# Side-chain edits in a minibinder against Skp

The target is the outer membrane chaperone Skp (OmpH) from Desulfurobacteriaceae.

Target sequence: MKRAILIATLFSLITGGSSLAAKEKTFKQQQFAVYYVNMQEIINNSNKGKQAKAILESKITKAREEIKKREKEINKLKEELKSPVLSAQAKTDKERQLQQKIRDLRRFRQDAQIEIANLEKQYTMEIINEVVKLINNYRKEKNIPMIVEVREAGVITADPKYDLTQTIIKLYNKQARQ

Starting binder: GLTPRQRKAMDKLARRIFISVVRSRAQDLLRTAKADLESGGNPDEAELLQDLAKIYFKIIAEAKAMD

The two are predicted to dock like this:
């Protein structure tokens, strides 16, 4: 009875196979961890991204309000031109004013569109460049072999624990306060 | 540091991300314009959003042509 117990104990120590399998699993996890980010989520949900969006939305709202105001002025002139008591000169003057206001509205709309589009291009490019630089620095600091962008890499499925999106948002927001 | 080839690859990736973001924003503008019109909104105000989206698609086309 005591001999059989001693032999079983030695046999367990000799077979060390569980320890070898554990080492192999740990080794593979450390060497081949690939993390991912959603760049569109970082841009949209970061403080700088939200601020850029708010500025653009404010400019769009102000442009729409100004268009509405100028349309009221144009419609008022159109109604005044319906009067049967206008002199020939008054009618000619109001028609000239009407055409000027129509041209001015068209120019205002075009200028607003160009301004808003240029700011979108500027803000989006600036944020992308800053975030890409931050991600690369984070990768080096944490000794991560690879970080992929989830859409550009064609990721169909991935474990959420390898998602760095929220971590990068927090770091990017902290960087902006300094 | 990055080799010239690696820097070129990073710039290409950044450009592809930019295209994806601007396209999504253009689609949002078009969805907003459609919703406004369906709710009886002002066509001239919706036109601002539609024309802005067209400019965003031109920016996308220019970015694609840089290669």
């Amino acid at each position: 009875m005591k001999r059989a117990i001693l032999i079983a104990t030695l046999f367990s120590l000799i077979t060390g196979g569980s320890s070898l399998a554990a080492k192999e699993k740990t080794f593979k996890q450390q060497q081949f961890a690939v993390y991912y980010v959603n760049m569109q989520e970082i841009i949209n949900n970061s403080n700088k991204g939200k601020q850029a969006k708010a500025i653009l939305e404010s400019k769009i709202t102000k442009a729409r309000e100004e268009i509405k105001k100028r349309e009221k002025e144009i419609n008022k002139l159109k109604e005044e031109l319906k009067s049967p008591v206008l002199s020939a000169q008054a009618k000619t003057d109001k028609e000239r004013q009407l055409q000027q206001k129509i041209r001015d509205l068209r120019r205002f709309r075009q200028d607003a569109q160009i301004e808003i589009a240029n700011l979108e291009k500027q803000y989006t490019m600036e944020i992308i460049n800053e975030v890409v630089k931050l991600i690369n620095n984070y990768r080096k600091e944490k000794n991560i072999p690879m970080i992929v962008e989830v859409r550009e890499a064609g990721v169909i499925t991935a474990d959420p624990k390898y998602d760095l999106t929220q971590t990068i948002i927090k770091l990017y927001n902290k960087q902006a306060r300094q | 540091g990055l080799t010239p080839r690696q820097r070129k690859a990073m710039d290409k990736l950044a450009r592809r991300i930019f295209i994806s973001v601007v396209r999504s924003r253009a689609q949002d503008l078009l969805r907003t314009a459609k919703a406004d019109l369906e709710s009886g909104g002002n066509p001239d105000e919706a036109e601002l959003l539609q024309d802005l989206a067209k400019i965003y698609f031109k920016i996308i086309a220019e970015a694609k042509a840089m290669d």

All structures and changes in binding here come from a computational model that assesses predicted interfaces, and none is measured.

## Contacts on both helices

The first candidate is Ile17→Val/Leu49→Gln/Ile55→Phe. In the starting binder, Ile17 on helix 1 rests against Skp's Met39, Ile128 and Glu149; on helix 2, Leu49 meets Skp's Arg64, and Ile55 its Gln113 and Ala117. The candidate ranks far lower, so the start remains the working design. Valine loses Glu149, glutamine only grazes the target, and phenylalanine trades Ala117 for Ile114. Poorer packing is a likely cause, though no edit can be singled out.

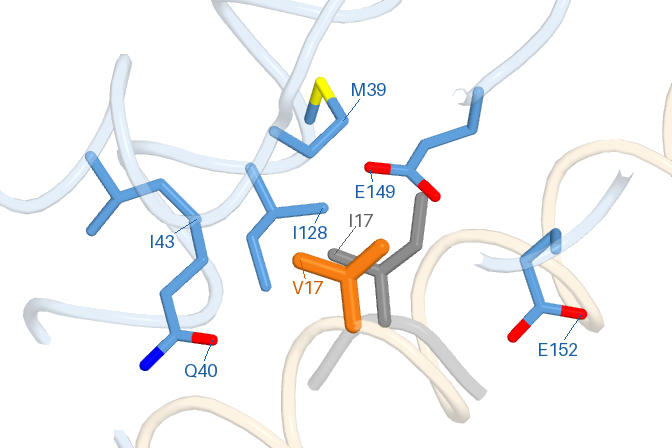
Ile17→Val near Skp's Met39, Ile128 and Glu149, with the old side chain gray, the new one orange and target residues blue. In every panel, a dashed line is a polar contact in that particular model; some don't hold up in repeat predictions, and the text doesn't count them.

Asp36→Ala/Ala46→Pro/Tyr56→Phe also spans both helices. Asp36 forms a salt bridge with Skp's Arg64, Ala46 brushes that arginine, and Tyr56 packs against Skp's Ala117 and hydrogen-bonds to its Glu120. Predicted binding is weaker. Phenylalanine keeps the packing, but both polar links vanish, and proline may strain helix 2. Any of these could contribute.

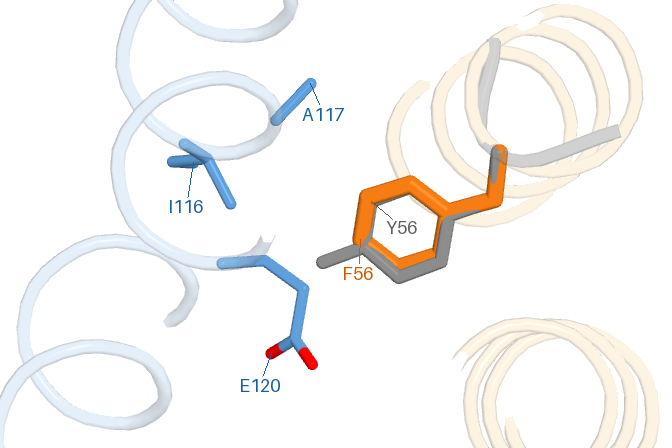
Tyr56→Phe beside Skp's Ile116, Ala117 and Glu120.

## Along helix 2

Asp44→Gly removes a carboxylate that lies against Skp's Glu71. This candidate ranks higher and becomes the working design. Glycine hardly touches the target, so the gain probably comes from relieving repulsion between negative charges.

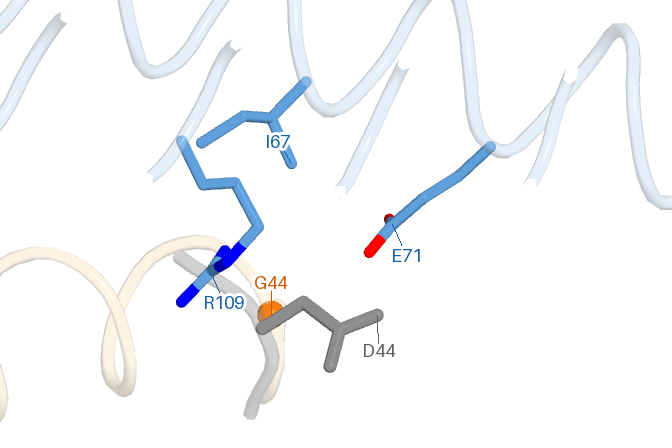
Asp44→Gly near Skp's Ile67, Glu71 and Arg109.

Leu49→Phe enlarges a side chain that now only skims Skp's Ile60 and Arg64. The edit is expected to reduce affinity sharply. The ring packs against both residues, so the contacts alone don't explain the drop.

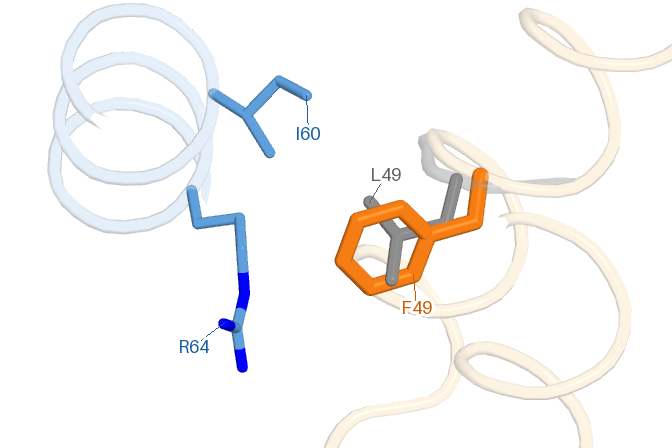
Leu49→Phe next to Skp's Ile60 and Arg64.

In the working design, Asp51 has a salt bridge to Skp's Arg109. With Asp51→Leu, the binder ranks lower. Leucine lies against Skp's Gln113 instead, apparently a poor exchange for the charge pair.

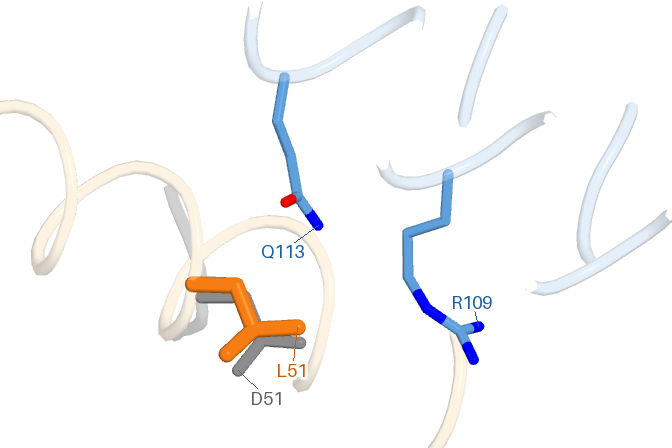
Asp51→Leu with Skp's Arg109 and Gln113.

Leu52→Val shortens a residue nestled among Skp's Ile60, Gln113, Ile116 and Ala117. By the model, this candidate is less likely to bind. Valine keeps Gln113 and Ile116 but loses the others, suggesting that this largely nonpolar patch needs leucine's reach.

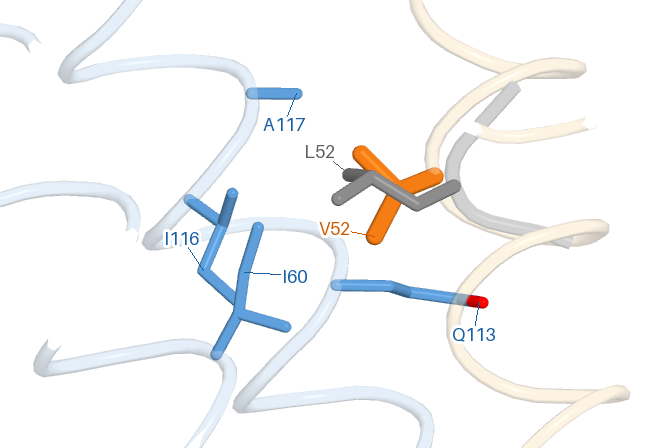
Leu52→Val among Skp's Ile60, Gln113, Ile116 and Ala117.

## The helical faces and the connecting loop

On helix 1, Met10→Tyr replaces a residue in glancing contact with Skp's Val132. The ranking is about the same, and methionine stays. Tyrosine does settle against Val132, but that contact seems to add little.

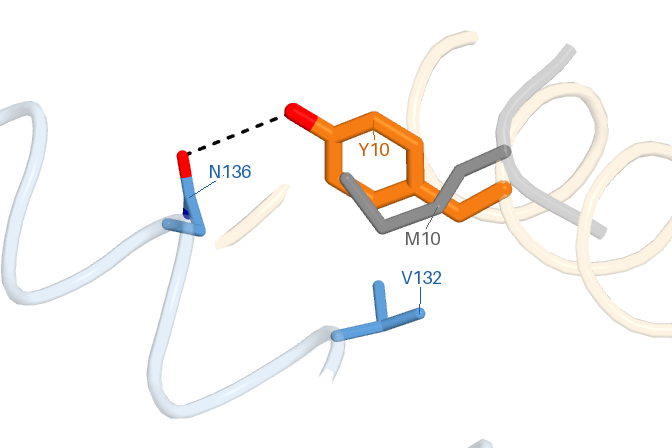
Met10→Tyr near Skp's Val132 and Asn136.

Leu52→Lys puts a charge where leucine meets Skp's Ile60, Gln113, Ile116 and Ala117. It is predicted to bind much more weakly. Lysine retains only Ile60, and the binder shifts, losing its salt bridges to Skp's Arg64 and its hydrogen bond to Skp's Glu71. The cost of burying a charge could explain the move.

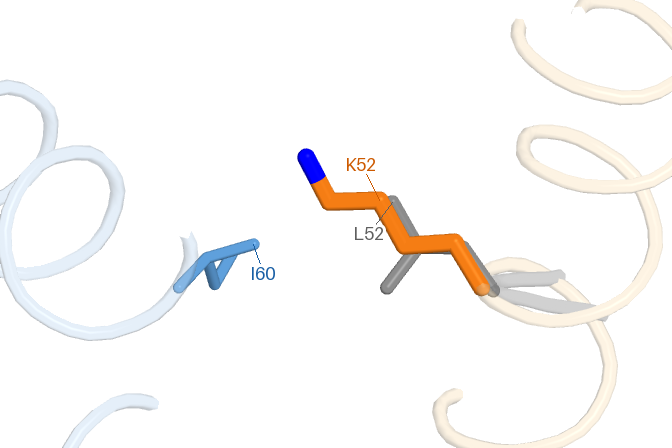
Leu52→Lys by Skp's Ile60, with the old binder laid onto the new pose.

Arg25→Asn/Asn42→Tyr/Glu47→Tyr alters polar contacts. The binder's Arg25, on helix 1, pairs with Skp's Glu120 and hydrogen-bonds to its Asn44. Asn42 in the binder's loop hydrogen-bonds to Skp's Glu71, and Glu47 on helix 2 pairs with Skp's Arg109. The combination ranks lower. Asn25 hydrogen-bonds to Glu120 and Tyr42 lies against Skp's Lys68, Glu71 and Lys72, while Tyr47 scarcely reaches the target. The lost salt bridges may outweigh these additions.

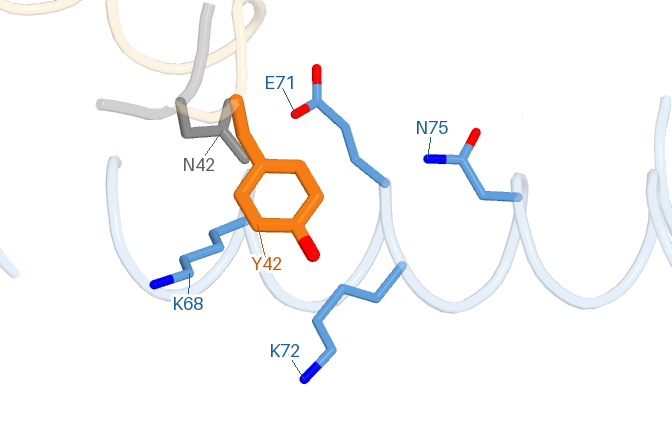
Asn42→Tyr alongside Skp's Lys68, Glu71 and Lys72.

Arg25→Trp swaps the arginine linking Skp's Asn44 and Glu120 for a bulky ring. Binding becomes far less likely, by the model. Tryptophan contacts Skp's Lys53 and Leu56 instead, while the binder's Tyr56 loses its hydrogen bond to Glu120 and its Phe18 loses Skp's Ile128. The ring appears to unsettle other contacts as well as giving up arginine's.

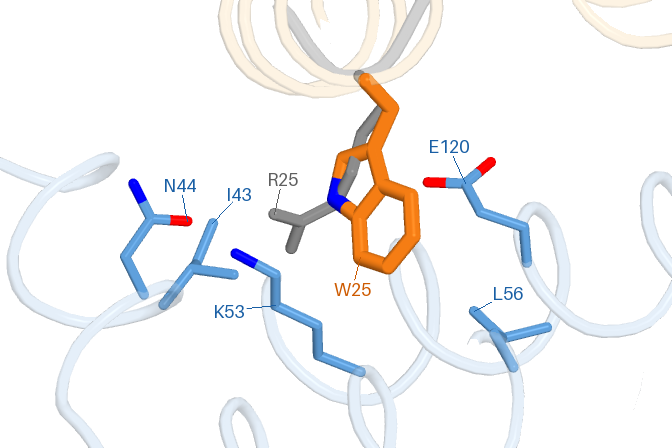
Arg25→Trp with Skp's Asn44, Lys53, Leu56 and Glu120.

Arg25→Met offers the same target residues, Asn44 and Glu120, a flexible, neutral chain. Expected affinity falls. Methionine still rests on Glu120 but makes neither the salt bridge nor the hydrogen bond, which implies that arginine's charged tip matters.

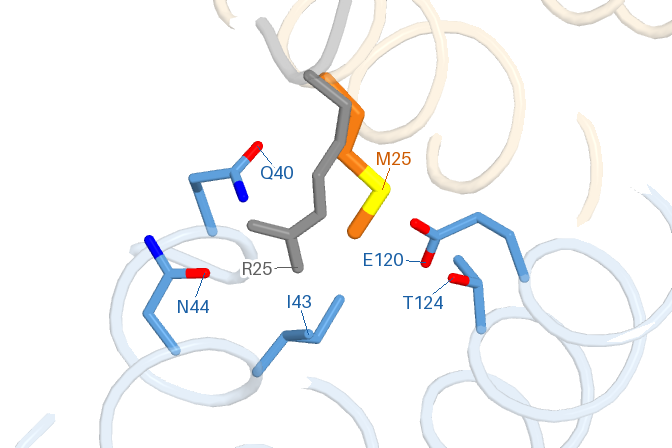
Arg25→Met near Skp's Asn44 and Glu120.

Next is Gly1→Asn/Phe18→Glu/Asn42→Ser. The binder's Gly1 grazes Skp's Lys140, Phe18 covers Skp's Lys121, Thr124, Met125 and Ile128, and Asn42 hydrogen-bonds to Skp's Glu71. This candidate ranks lower. Serine preserves the hydrogen bond, Asn1 has no stable partner, and Glu18 keeps only Met125. Lost nonpolar packing at position 18 is a plausible cause, though it is not tested alone.

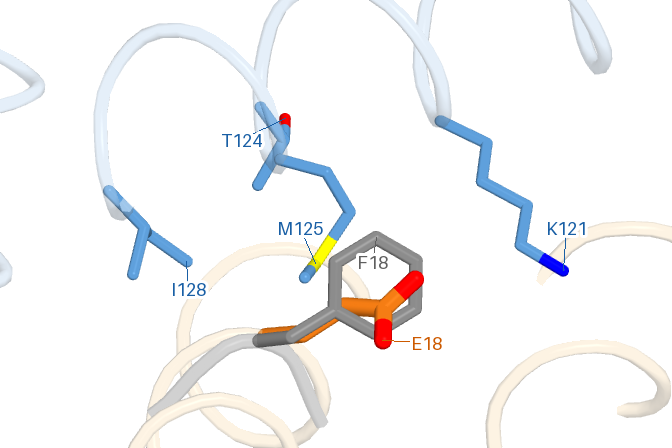
Phe18→Glu facing Skp's Lys121, Thr124, Met125 and Ile128.

Glu47→Lys reverses a charge paired with Skp's Arg109. Predicted binding is essentially unchanged, and the edit is not kept. Lysine merely brushes Skp's Gln113, so this particular salt bridge looks dispensable.

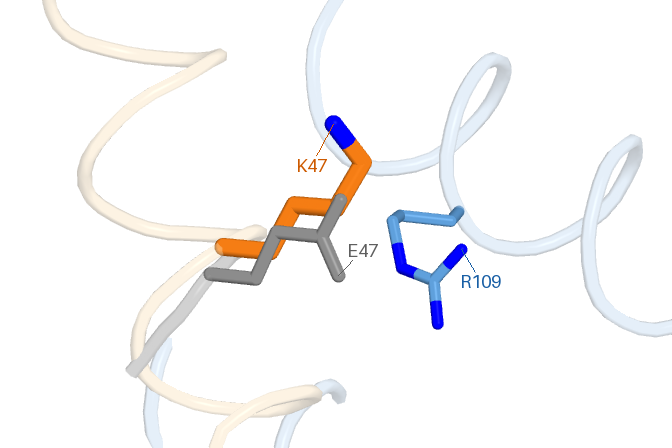
Glu47→Lys beside Skp's Arg109.

Leu13→Ile changes the branching of a helix 1 residue that leans on Skp's Glu152. The candidate ranks about level with the working design, which keeps leucine. Isoleucine makes no lasting contact, suggesting that this packing contributes little.

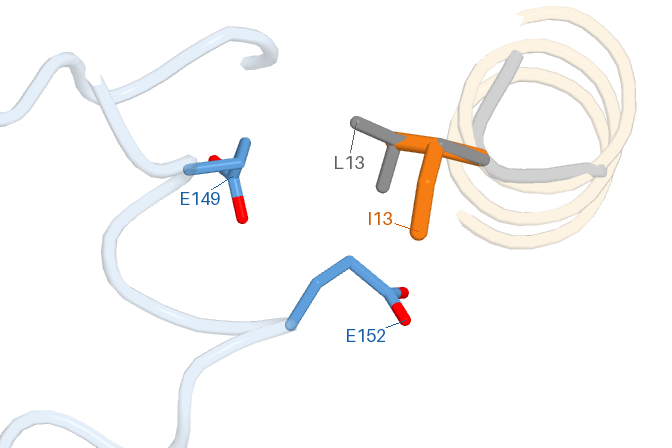
Leu13→Ile near Skp's Glu149 and Glu152.

## The N-terminal end of helix 2

Gly44→Tyr/Leu48→Glu/Leu49→Tyr changes a cluster of binder residues. Leu48 sits against Skp's Ala63, Ile67 and Gln113, while Gly44 and Leu49 touch the target only lightly. A large loss of affinity is predicted. Glu48 forms salt bridges with Skp's Arg64 and Arg109, Tyr49 hydrogen-bonds to Arg64, and Tyr44 finds no steady partner. Meanwhile, the binder's Leu13, Asp36 and Asn42 lose contacts. The new polar links may not repay those losses and the missing leucine packing, but the edits' effects can't be separated.

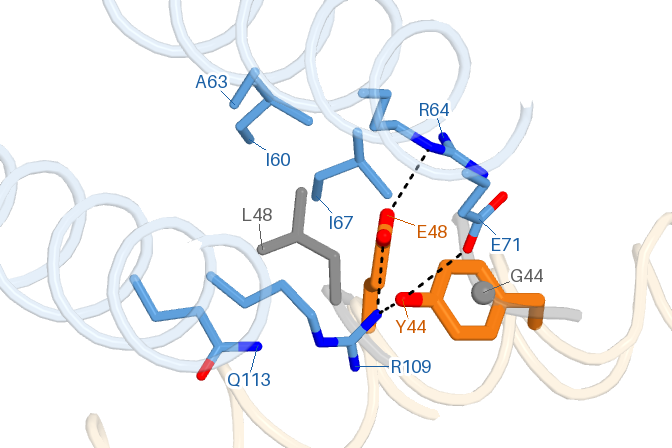
Leu48→Glu and Gly44→Tyr near Skp's Arg64, Ile67, Glu71 and Arg109.

Leu48→Phe places a ring where leucine meets Skp's Ala63, Ile67 and Gln113. The candidate is predicted to bind more tightly and becomes the working design, with Gly44 retained. Phenylalanine keeps those partners, adds Skp's Arg109, Ala112 and Ile116, and makes a backbone hydrogen bond with Gln113. Although the binder's Leu52 loses Skp's Ala117 in this structure, the larger nonpolar side chain probably fills the site better.

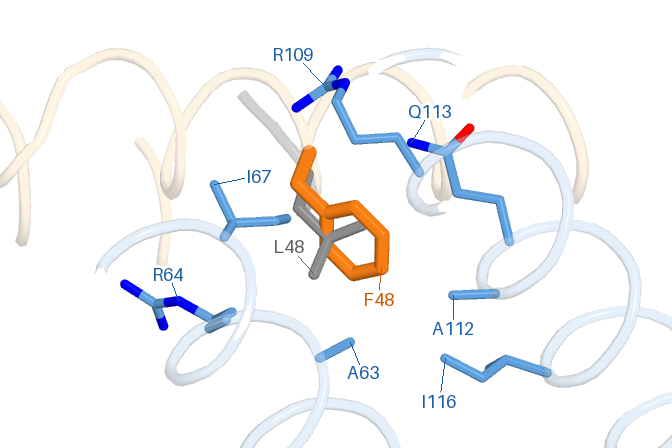
Leu48→Phe among Skp's Ala63, Ile67, Arg109, Ala112, Gln113 and Ile116.

## The middle of helix 1

Arg16→Glu reverses the charge of a residue salt-bridged to Skp's Glu152. Expected affinity stays about the same, and arginine is retained. Glutamate now sits near a like charge, so the contacts don't account for this tolerance.

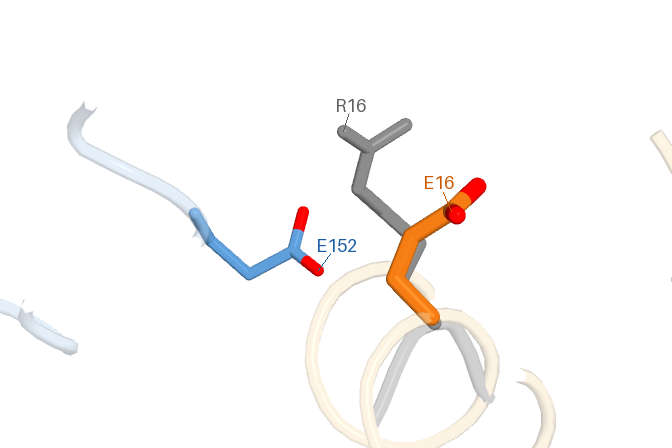
Arg16→Glu opposite Skp's Glu152.

Ala14→Lys/Phe18→Leu/Ser20→Arg edits the same helix. Ala14 skims Skp's Ile128 and Asn129, Phe18 covers Skp's Lys121, Thr124, Met125 and Ile128, and Ser20 hydrogen-bonds to Skp's Arg151. The candidate ranks higher, and all three edits join the working design. Lys14 lies along Skp's Ile128 and Val132 and hydrogen-bonds to Asn129, while Leu18 keeps Thr124 and Met125. Arg20 packs against Skp's Gln40 and the like-charged Arg151, and pairs with Skp's Glu152. The longer side chains may more than offset the smaller one at 18, but the credit belongs to the set.

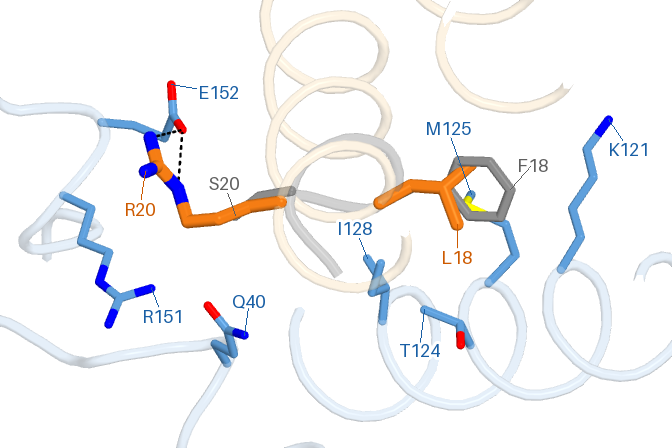
Phe18→Leu and Ser20→Arg with Skp's Gln40, Thr124, Met125, Arg151 and Glu152.

## The whole interface

The best design overall carries Ala14→Lys/Phe18→Leu/Ser20→Arg/Asp44→Gly/Leu48→Phe and ranks far higher than the start.

Final binder: GLTPRQRKAMDKLKRRILIRVVRSRAQDLLRTAKADLESGGNPGEAEFLQDLAKIYFKIIAEAKAMD

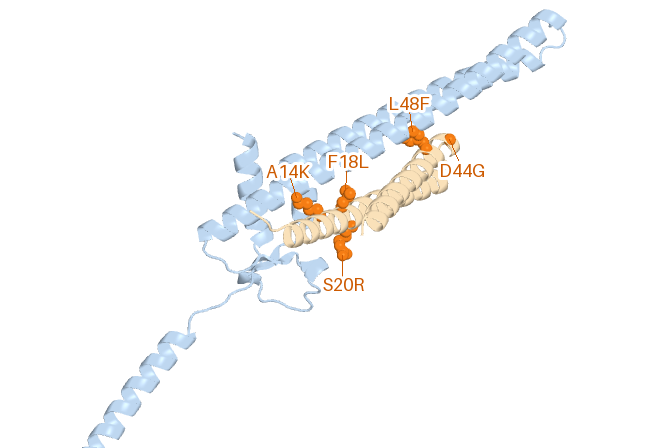
The final complex, with Skp pale blue, the binder pale orange and side chains that differ from the start as orange spheres.

On binder helix 2, the predictions favor nonpolar side chains matched to their sites: phenylalanine at 48, and leucine over valine or lysine at 52. Leucine is also preferred at 49, where every candidate with a replacement ranks far lower. Around this core, they favor aspartate at 51 for Skp's Arg109, and glycine over aspartate at 44, beside Skp's Glu71.

On helix 1, they favor arginine at 25 for Skp's Glu120 and Asn44, along with Lys14, Leu18 and Arg20 as a group. The binder's Ile17, Asp36, Ile55 and Tyr56 look worth keeping, though that evidence comes only from combined edits. Positions 10, 13, 16 and 47 tolerate the single edits tried. By the model, the main things to avoid are a charge in the nonpolar patch at 52, an acid against Skp's Glu71, and bulky rings at 25 or 49.